# Shaping a minibinder for a cofactor biosynthesis protein

An arginine projects from a helix of the target, offering both a charge and a long aliphatic stem beside an exposed strand edge. The target is a dinitrogenase iron-molybdenum cofactor biosynthesis domain-containing protein from Bacteroidia.

Target sequence: MNKIFAISSNGKTEKSFLDLRFGKCENVVIYNGDSGQYNILENPYKNSDHSGVQLIKFLKKEGVSVIITGEVGPAVSDMIHKEKLQLVLLQEEKIKIDEIIARLSKKPG

The 78-residue minibinder pairs its third strand with that edge.

Starting design: EEEELVEFKEGVELRSVEFPLSDKVRAVLYFYLGEDGSFWATVYFEGEKFTREDMRKFRRFIRREAREYRRERRRRRQ

This is the structural model for those sequences.
Amino acid sequence: MNKIFAISSNGKTEKSFLDLRFGKCENVVIYNGDSGQYNILENPYKNSDHSGVQLIKFLKKEGVSVIITGEVGPAVSDMIHKEKLQLVLLQEEKIKIDEIIARLSKKPG
Amino acid sequence: EEEELVEFKEGVELRSVEFPLSDKVRAVLYFYLGEDGSFWATVYFEGEKFTREDMRKFRRFIRREAREYRRERRRRRQ
């Protein structure tokens, strides 16, 4: 019921755009859907081998259950399925982090 | 399972699709159109041992859907 989201970002602020790369994204936004609070963190694995898998493991430790990004590869897709994470794929080149958060923060009832 | 979908207010669900990637894996997709014209999909993967070819098919399918949507929007504006 309570969901924590990870959003791949190409920058350090909410005015940044969605980074279409998941494992190599510059920053990750961790948004708590219950509280409406979020943090923007540098991706510690952006220059690592197997960066996507390592990022998933990190996000799971942060309590994330939903991944919002542009593209994922086969190893990440396997982990998303195995870890029962939800995946949201955005196909827009210029959607801002604050626009995504605004969509998540509007609960129907 | 009724609480598994991400909800985006101000958006309209266009359709849902079950897309077989191979004999072992498939994707269930829910496509959305936002009020601002944004287009996205919520995806659930089923199965194991995704291959690079599976992901190529998946990416091609998603990109085709996005192009069809953009073409439809452009026609309406004309």
């Amino acid at each position: 019921m309570n969901k924590i989201f990870a959003i791949s970002s190409n920058g350090k602020t909410e005015k940044s755009f969605l980074d279409l790369r998941f494992g190599k994204c510059e920053n990750v936004v961790i948004y708590n859907g219950d509280s409406g609070q979020y943090n923007i963190l540098e991706n510690p694995y952006k220059n690592s081998d197997h960066s996507g898998v390592q990022l998933i493991k990190f996000l799971k430790k942060e309590g994330v259950s939903v991944i919002i990004t542009g593209e994922v590869g086969p190893a990440v897709s396997d982990m998303i399925h195995k870890e029962k994470l939800q995946l949201v794929l955005l196909q827009e080149e210029k959607i801002k982090i604050d626009e995504i958060i605004a969509r998540l923060s509007k609960k129907p009832g | 399972e009724e609480e598994e979908l991400v909800e985006f207010k101000e958006g309209v669900e266009l359709r849902s699709v079950e897309f077989p990637l191979s004999d072992k894996v498939r994707a269930v997709l829910y496509f959305y159109l936002g009020e601002d014209g944004s287009f996205w999909a919520t995806v659930y993967f089923e199965g194991e041992k995704f291959t690079r070819e599976d992901m190529r098919k998946f990416r091609r399918f998603i990109r085709r859907e996005a192009r069809e949507y953009r073409r439809e929007r452009r026609r309406r504006r004309q």

All structures and binding effects described here are computed, not measured. Each design changes binder residues in the current lead, the best design so far.

## M55L and R70Y

In the binder's helix, Met55 rests against target Val72, Gly73, Pro74 and Ser77, while Arg70 hydrogen-bonds to the target's Gln91 backbone. In a word, the prediction is worse. No reliable complex emerges to show which change is responsible.

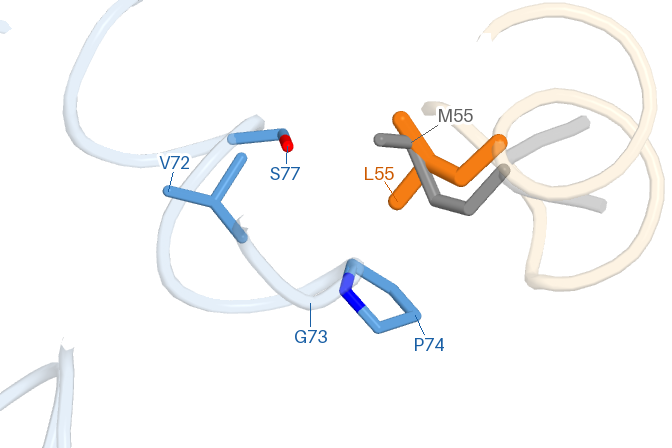
M55L, with the old side chain gray, the new orange, and target Val72, Gly73, Pro74 and Ser77 blue. Only one of the repeated predictions is pictured each time, with dashes for its possible hydrogen bonds; the discussion ignores those that don't recur across predictions.

## A41W and Y44T

On the third strand, Ala41 pairs backbones with target Leu89, and Tyr44 hydrogen-bonds to target Gln86. Consider this combination, which is predicted to weaken binding. Its placement is uncertain, but tryptophan may crowd the paired strands.

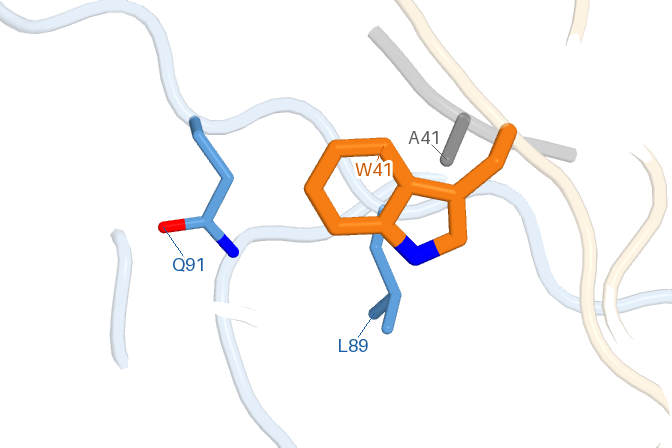
A41W beside target Leu89 and Gln91.

## E10Q and F45H

Loop residue Glu10 has no stable partner; third-strand Phe45 nestles among target Val72, Ser77, Ile80 and Leu87. The mutant is expected to bind less avidly than the current lead. Although the geometry is unresolved, polar histidine plausibly suits this largely hydrophobic patch poorly.

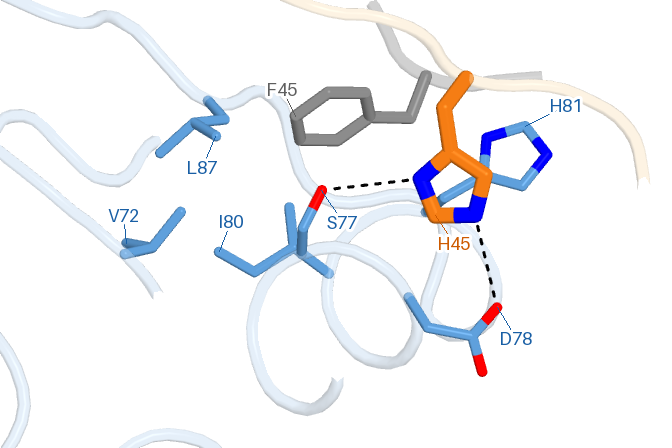
F45H among target Val72, Ser77, Ile80 and Leu87.

## F39V and I62V

The backbone of third-strand Phe39 hydrogen-bonds to target Glu92, and helical Ile62 touches target Gln91. The computed verdict is better, making this the current lead. Val39 grazes target Leu89 through Glu92, Val62 keeps its contact, and binder Arg70 gains a salt bridge to Glu92. Smaller side chains may let the helix settle.

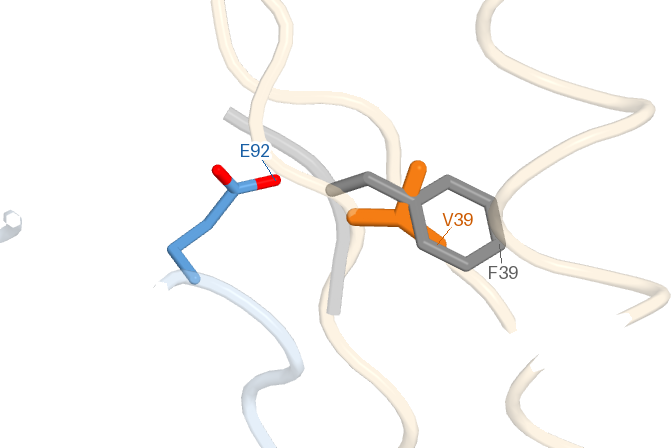
F39V beside target Glu92.

## Y32F and W40Y

Second-strand Tyr32 makes no lasting contact, whereas third-strand Trp40 covers target Val88, Leu90, Ile100 and Arg103. This pair tends to worsen modelled binding. Without a dependable structure, the cause stays open.

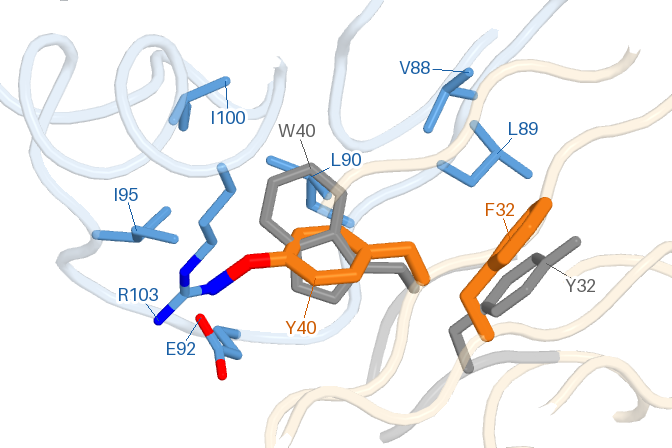
W40Y and Y32F near target Val88, Leu90, Ile100 and Arg103.

## E10D and V39Q

Glu10 brushes target Arg103, and Val39 skims target Leu89 through Glu92. The mutant is predicted to bind far less avidly than the current lead. No clear arrangement emerges; glutamine may support the strand less well than β-branched valine.

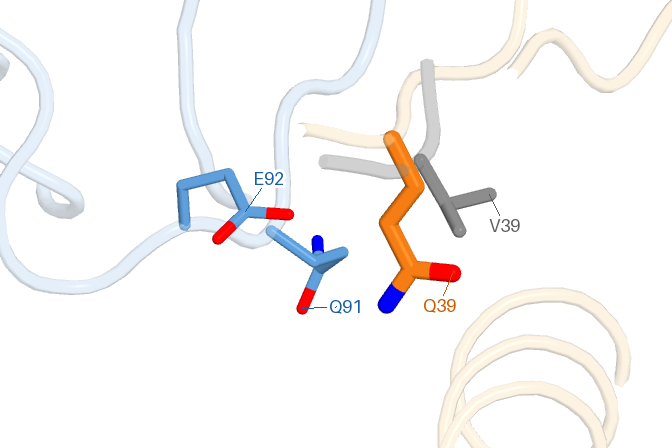
V39Q beside target Gln91 and Glu92.

## E4W and M55L

Loop residue Glu4 hydrogen-bonds through its backbone to target Gln86, while Met55 lies against the target's Pro74 patch. The prediction, in short, is worse, with no trustworthy binding mode. Leucine has again accompanied a loss, suggesting a poor fit, though it is not tested alone.

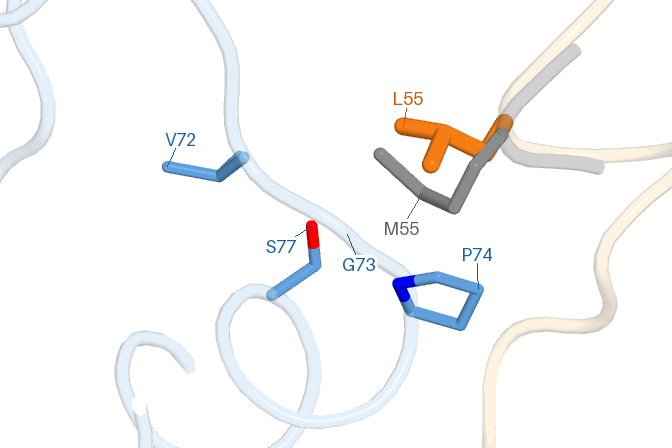
M55L against target Val72, Gly73, Pro74 and Ser77.

## V25A and E53R

Neither second-strand Val25 nor helical Glu53 consistently meets the target. Consider these changes, which improve predicted binding and enter the current lead. The new residues also stay clear. Binder Arg52 gains contact with target Pro74, while binder Val6 and Gly47 lose contacts, leaving the improvement unexplained.

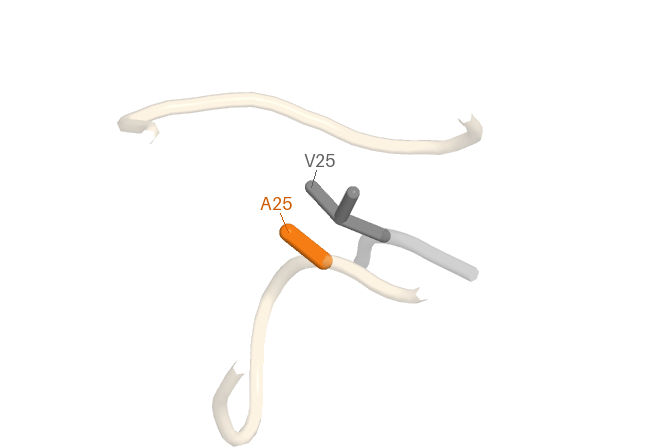
V25A, with no target residue close enough to draw.

## Y32F and W40Y

Tyr32 now grazes target Arg103, and Trp40 spans target Ile68, Val88, Leu90, Ile100 and Arg103. The mutant is expected to bind less tightly than the current lead. Tyr40 retains only Leu90, Phe32 has no steady partner, and binder Arg70 loses its salt bridge. The smaller ring probably leaves surface uncovered in this setting.

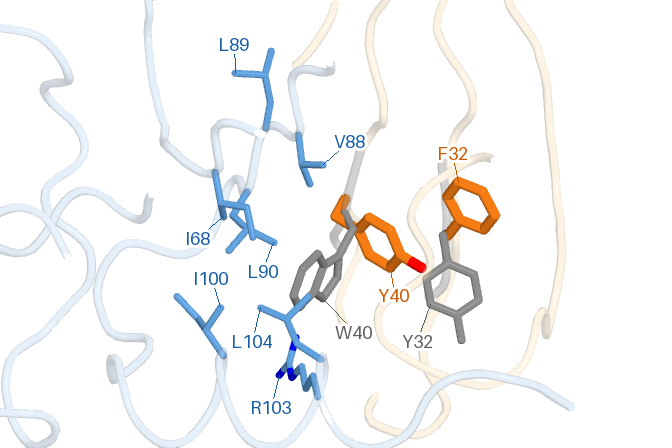
W40Y and Y32F near target Ile68, Val88, Leu90, Ile100 and Arg103.

## L33R and F45V

Second-strand Leu33 lies off the interface; Phe45 contacts target Val72, Ser77 and Leu87. The computed verdict is far worse, and no convincing complex forms. Valine may underfill the patch, or arginine may disturb the binder's fold.

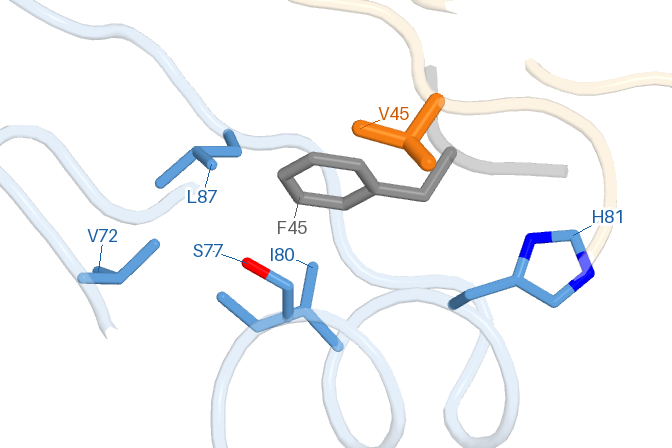
F45V among target Val72, Ser77 and Leu87.

## W40L and R70K

Trp40 stretches from target Ile68 to Arg103, and Arg70 forms a salt bridge with target Glu92. Together these changes greatly weaken modelled binding. Lys70 preserves the bridge, while Leu40 keeps target Val88, Leu90 and Arg103 but loses Ile68 and Ile100. New salt bridges elsewhere apparently cannot replace an aromatic ring.

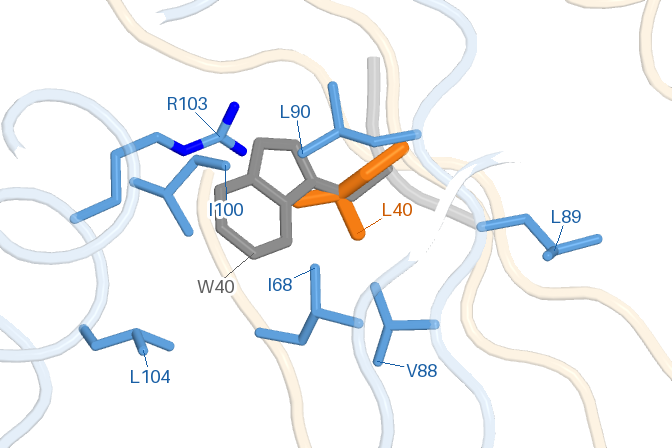
W40L near target Ile68, Val88, Leu90, Ile100 and Arg103.

## L5P and T42V

Loop residue Leu5 brushes target Gln86, against which third-strand Thr42 rests. This mutant is predicted to bind more avidly and becomes the current lead. Pro5 grazes target Lys3 and Gln86, Val42 grazes target Leu87 and Val88, and binder Gly47 regains its backbone hydrogen bond to target His81. Such light contacts suggest a benefit from stiffening the loop or strand.

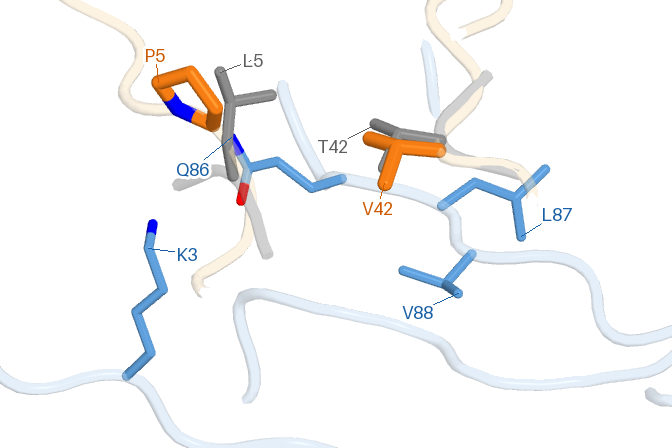
T42V and L5P near target Lys3, Gln86, Leu87 and Val88.

## E3Q and M55W

Glu3, near the amino terminus, just reaches target Lys84; Met55 touches target Gly73, Pro74 and Ser77. In a word, the prediction is worse. Trp55 adds hydrogen bonds to target Ser77 and the Val72 backbone, but binder Phe50 leaves Pro74 and binder Val62 leaves target Gln91. The bulky ring may displace its neighbours.

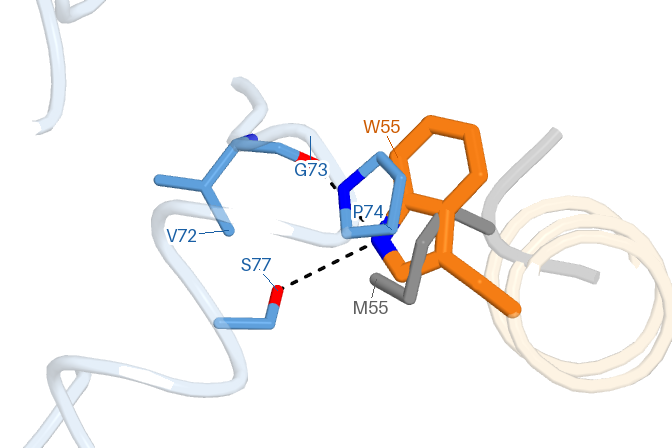
M55W against target Val72, Gly73, Pro74 and Ser77.

## E3S and W40Y

Glu3 skims target Lys84, and Trp40 covers target Val88, Leu90, Ile100 and Arg103. Consider this pairing, which sharply lowers predicted affinity. Ser3 brushes target Gln86, while Tyr40 gives up Ile100 and Arg103. The loss may matter because no other binder residue moves onto that surface.

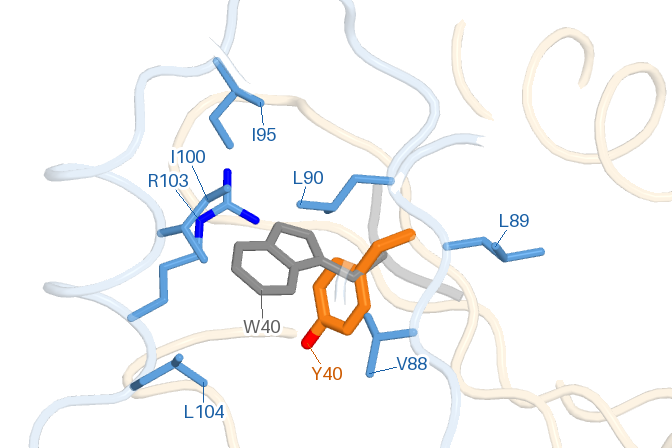
W40Y near target Val88, Leu90, Ile100 and Arg103.

## G11H and W40Y

First-strand Gly11 has no stable partner, and Trp40 again covers target Val88, Leu90, Ile100 and Arg103. The mutant is expected to bind far more avidly and becomes the current lead. Tyr40 holds only Val88 and Leu90, but His11 now lies against Arg103, and binder Phe8 shifts from Val88 onto target Ile68, Leu90 and Arg103. These neighbours seem to fill the space tyrosine leaves, although histidine is not tested alone.

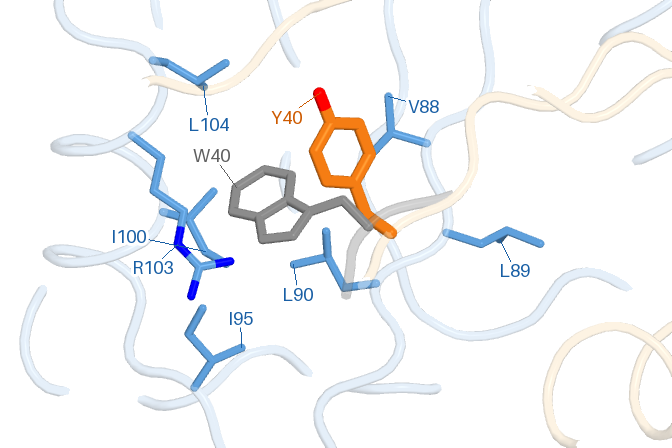
W40Y near target Val88, Leu90, Ile100 and Arg103.

## V6D and F50Y

Both positions lie in loops: Val6 contacts target Phe5, Val66 and Gln86, and Phe50 contacts target Pro74, Ser77 and Asp78. The computed verdict is far worse. Tyr50 adds hydrogen bonds, but Asp6 merely grazes target Lys3, and binder Glu4 loses its backbone bonds. A charge is probably unwelcome on the hydrophobic patch that valine covers.

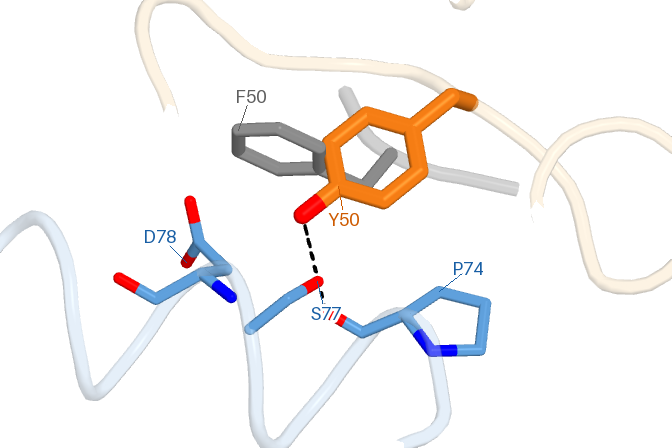
F50Y beside target Pro74, Ser77 and Asp78.

## R15G and K24R

Neither first-strand Arg15 nor loop residue Lys24 steadily engages the target. These changes greatly worsen modelled binding. Both positions remain off the interface, yet binder His11 leaves target Arg103 and binder Val39 loses its backbone pairing with target Gln91. Glycine may loosen the binder's sheet.

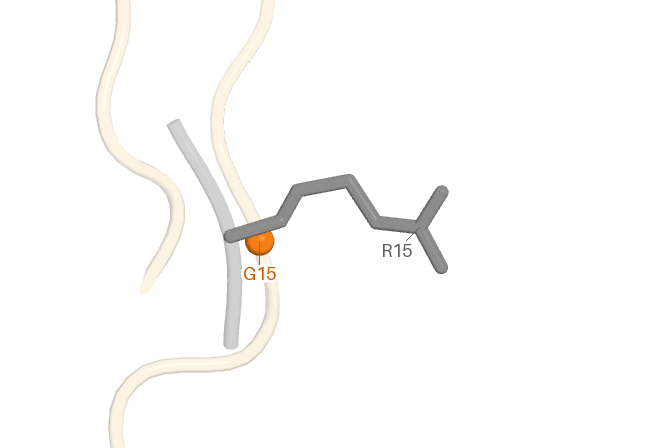
R15G, with no target residue close enough to draw.

## K9G and M55F

Loop residue Lys9 lies along target Arg103 and hydrogen-bonds to its backbone and that of target Lys107; Met55 meets target Gly73, Pro74 and Ser77. The mutant is predicted to bind far less avidly than the current lead. Phe55 keeps methionine's partners, but Gly9 scarcely reaches Arg103 and binder His11 loses it, suggesting a slackened loop.

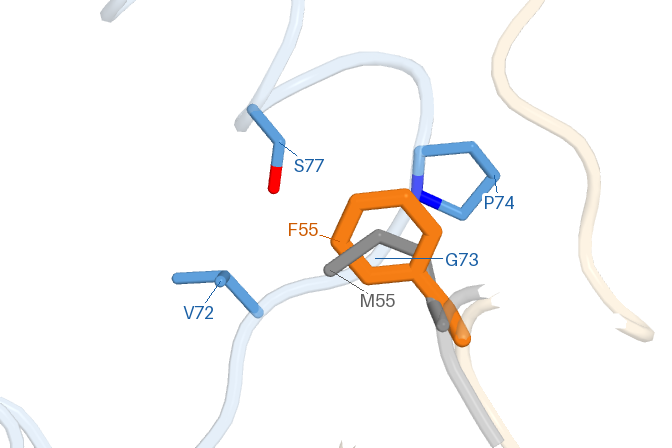
M55F against target Val72, Gly73, Pro74 and Ser77.

## What the predictions favor

The best design arises with G11H and W40Y and also carries L5P, V25A, F39V, T42V, E53R and I62V. Its predicted binding is far better than the starting design's, and its interface is confidently modelled.

Final design: EEEEPVEFKEHVELRSVEFPLSDKARAVLYFYLGEDGSVYAVVYFEGEKFTRRDMRKFRRFVRREAREYRRERRRRRQ

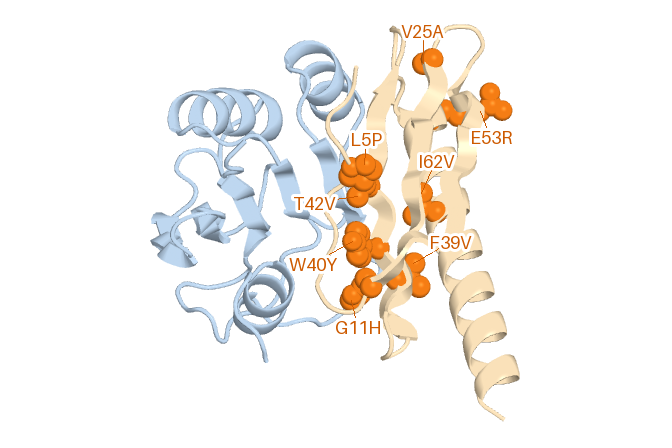
The final complex, with the target pale blue, the binder pale orange, and changed side chains as orange spheres.

The predictions favor a binder strand whose positions 39, 41 and 43 pair backbones with target Gln91, Leu89 and Leu87, using compact valine or alanine. On one flank, they favor binder Phe45, Phe50 and flexible Met55 around target Pro74 and Ser77. On the other, they favor hydrophobic binder Val6 against target Phe5 and Val66, and an aromatic residue at binder position 40. Tyrosine is favored there only alongside binder His11, which joins binder Phe8 and Lys9 around target Arg103.

Because the changes come in pairs, the cautions are tentative. The predictions disfavor a charge at binder position 6, glutamine at 39, bulk at 41, leucine at 40, small or polar residues at 45, leucine or aromatic rings at 55, and glycine at 9 or 15. Added hydrogen bonds and salt bridges do not appear to compensate for lost hydrophobic packing.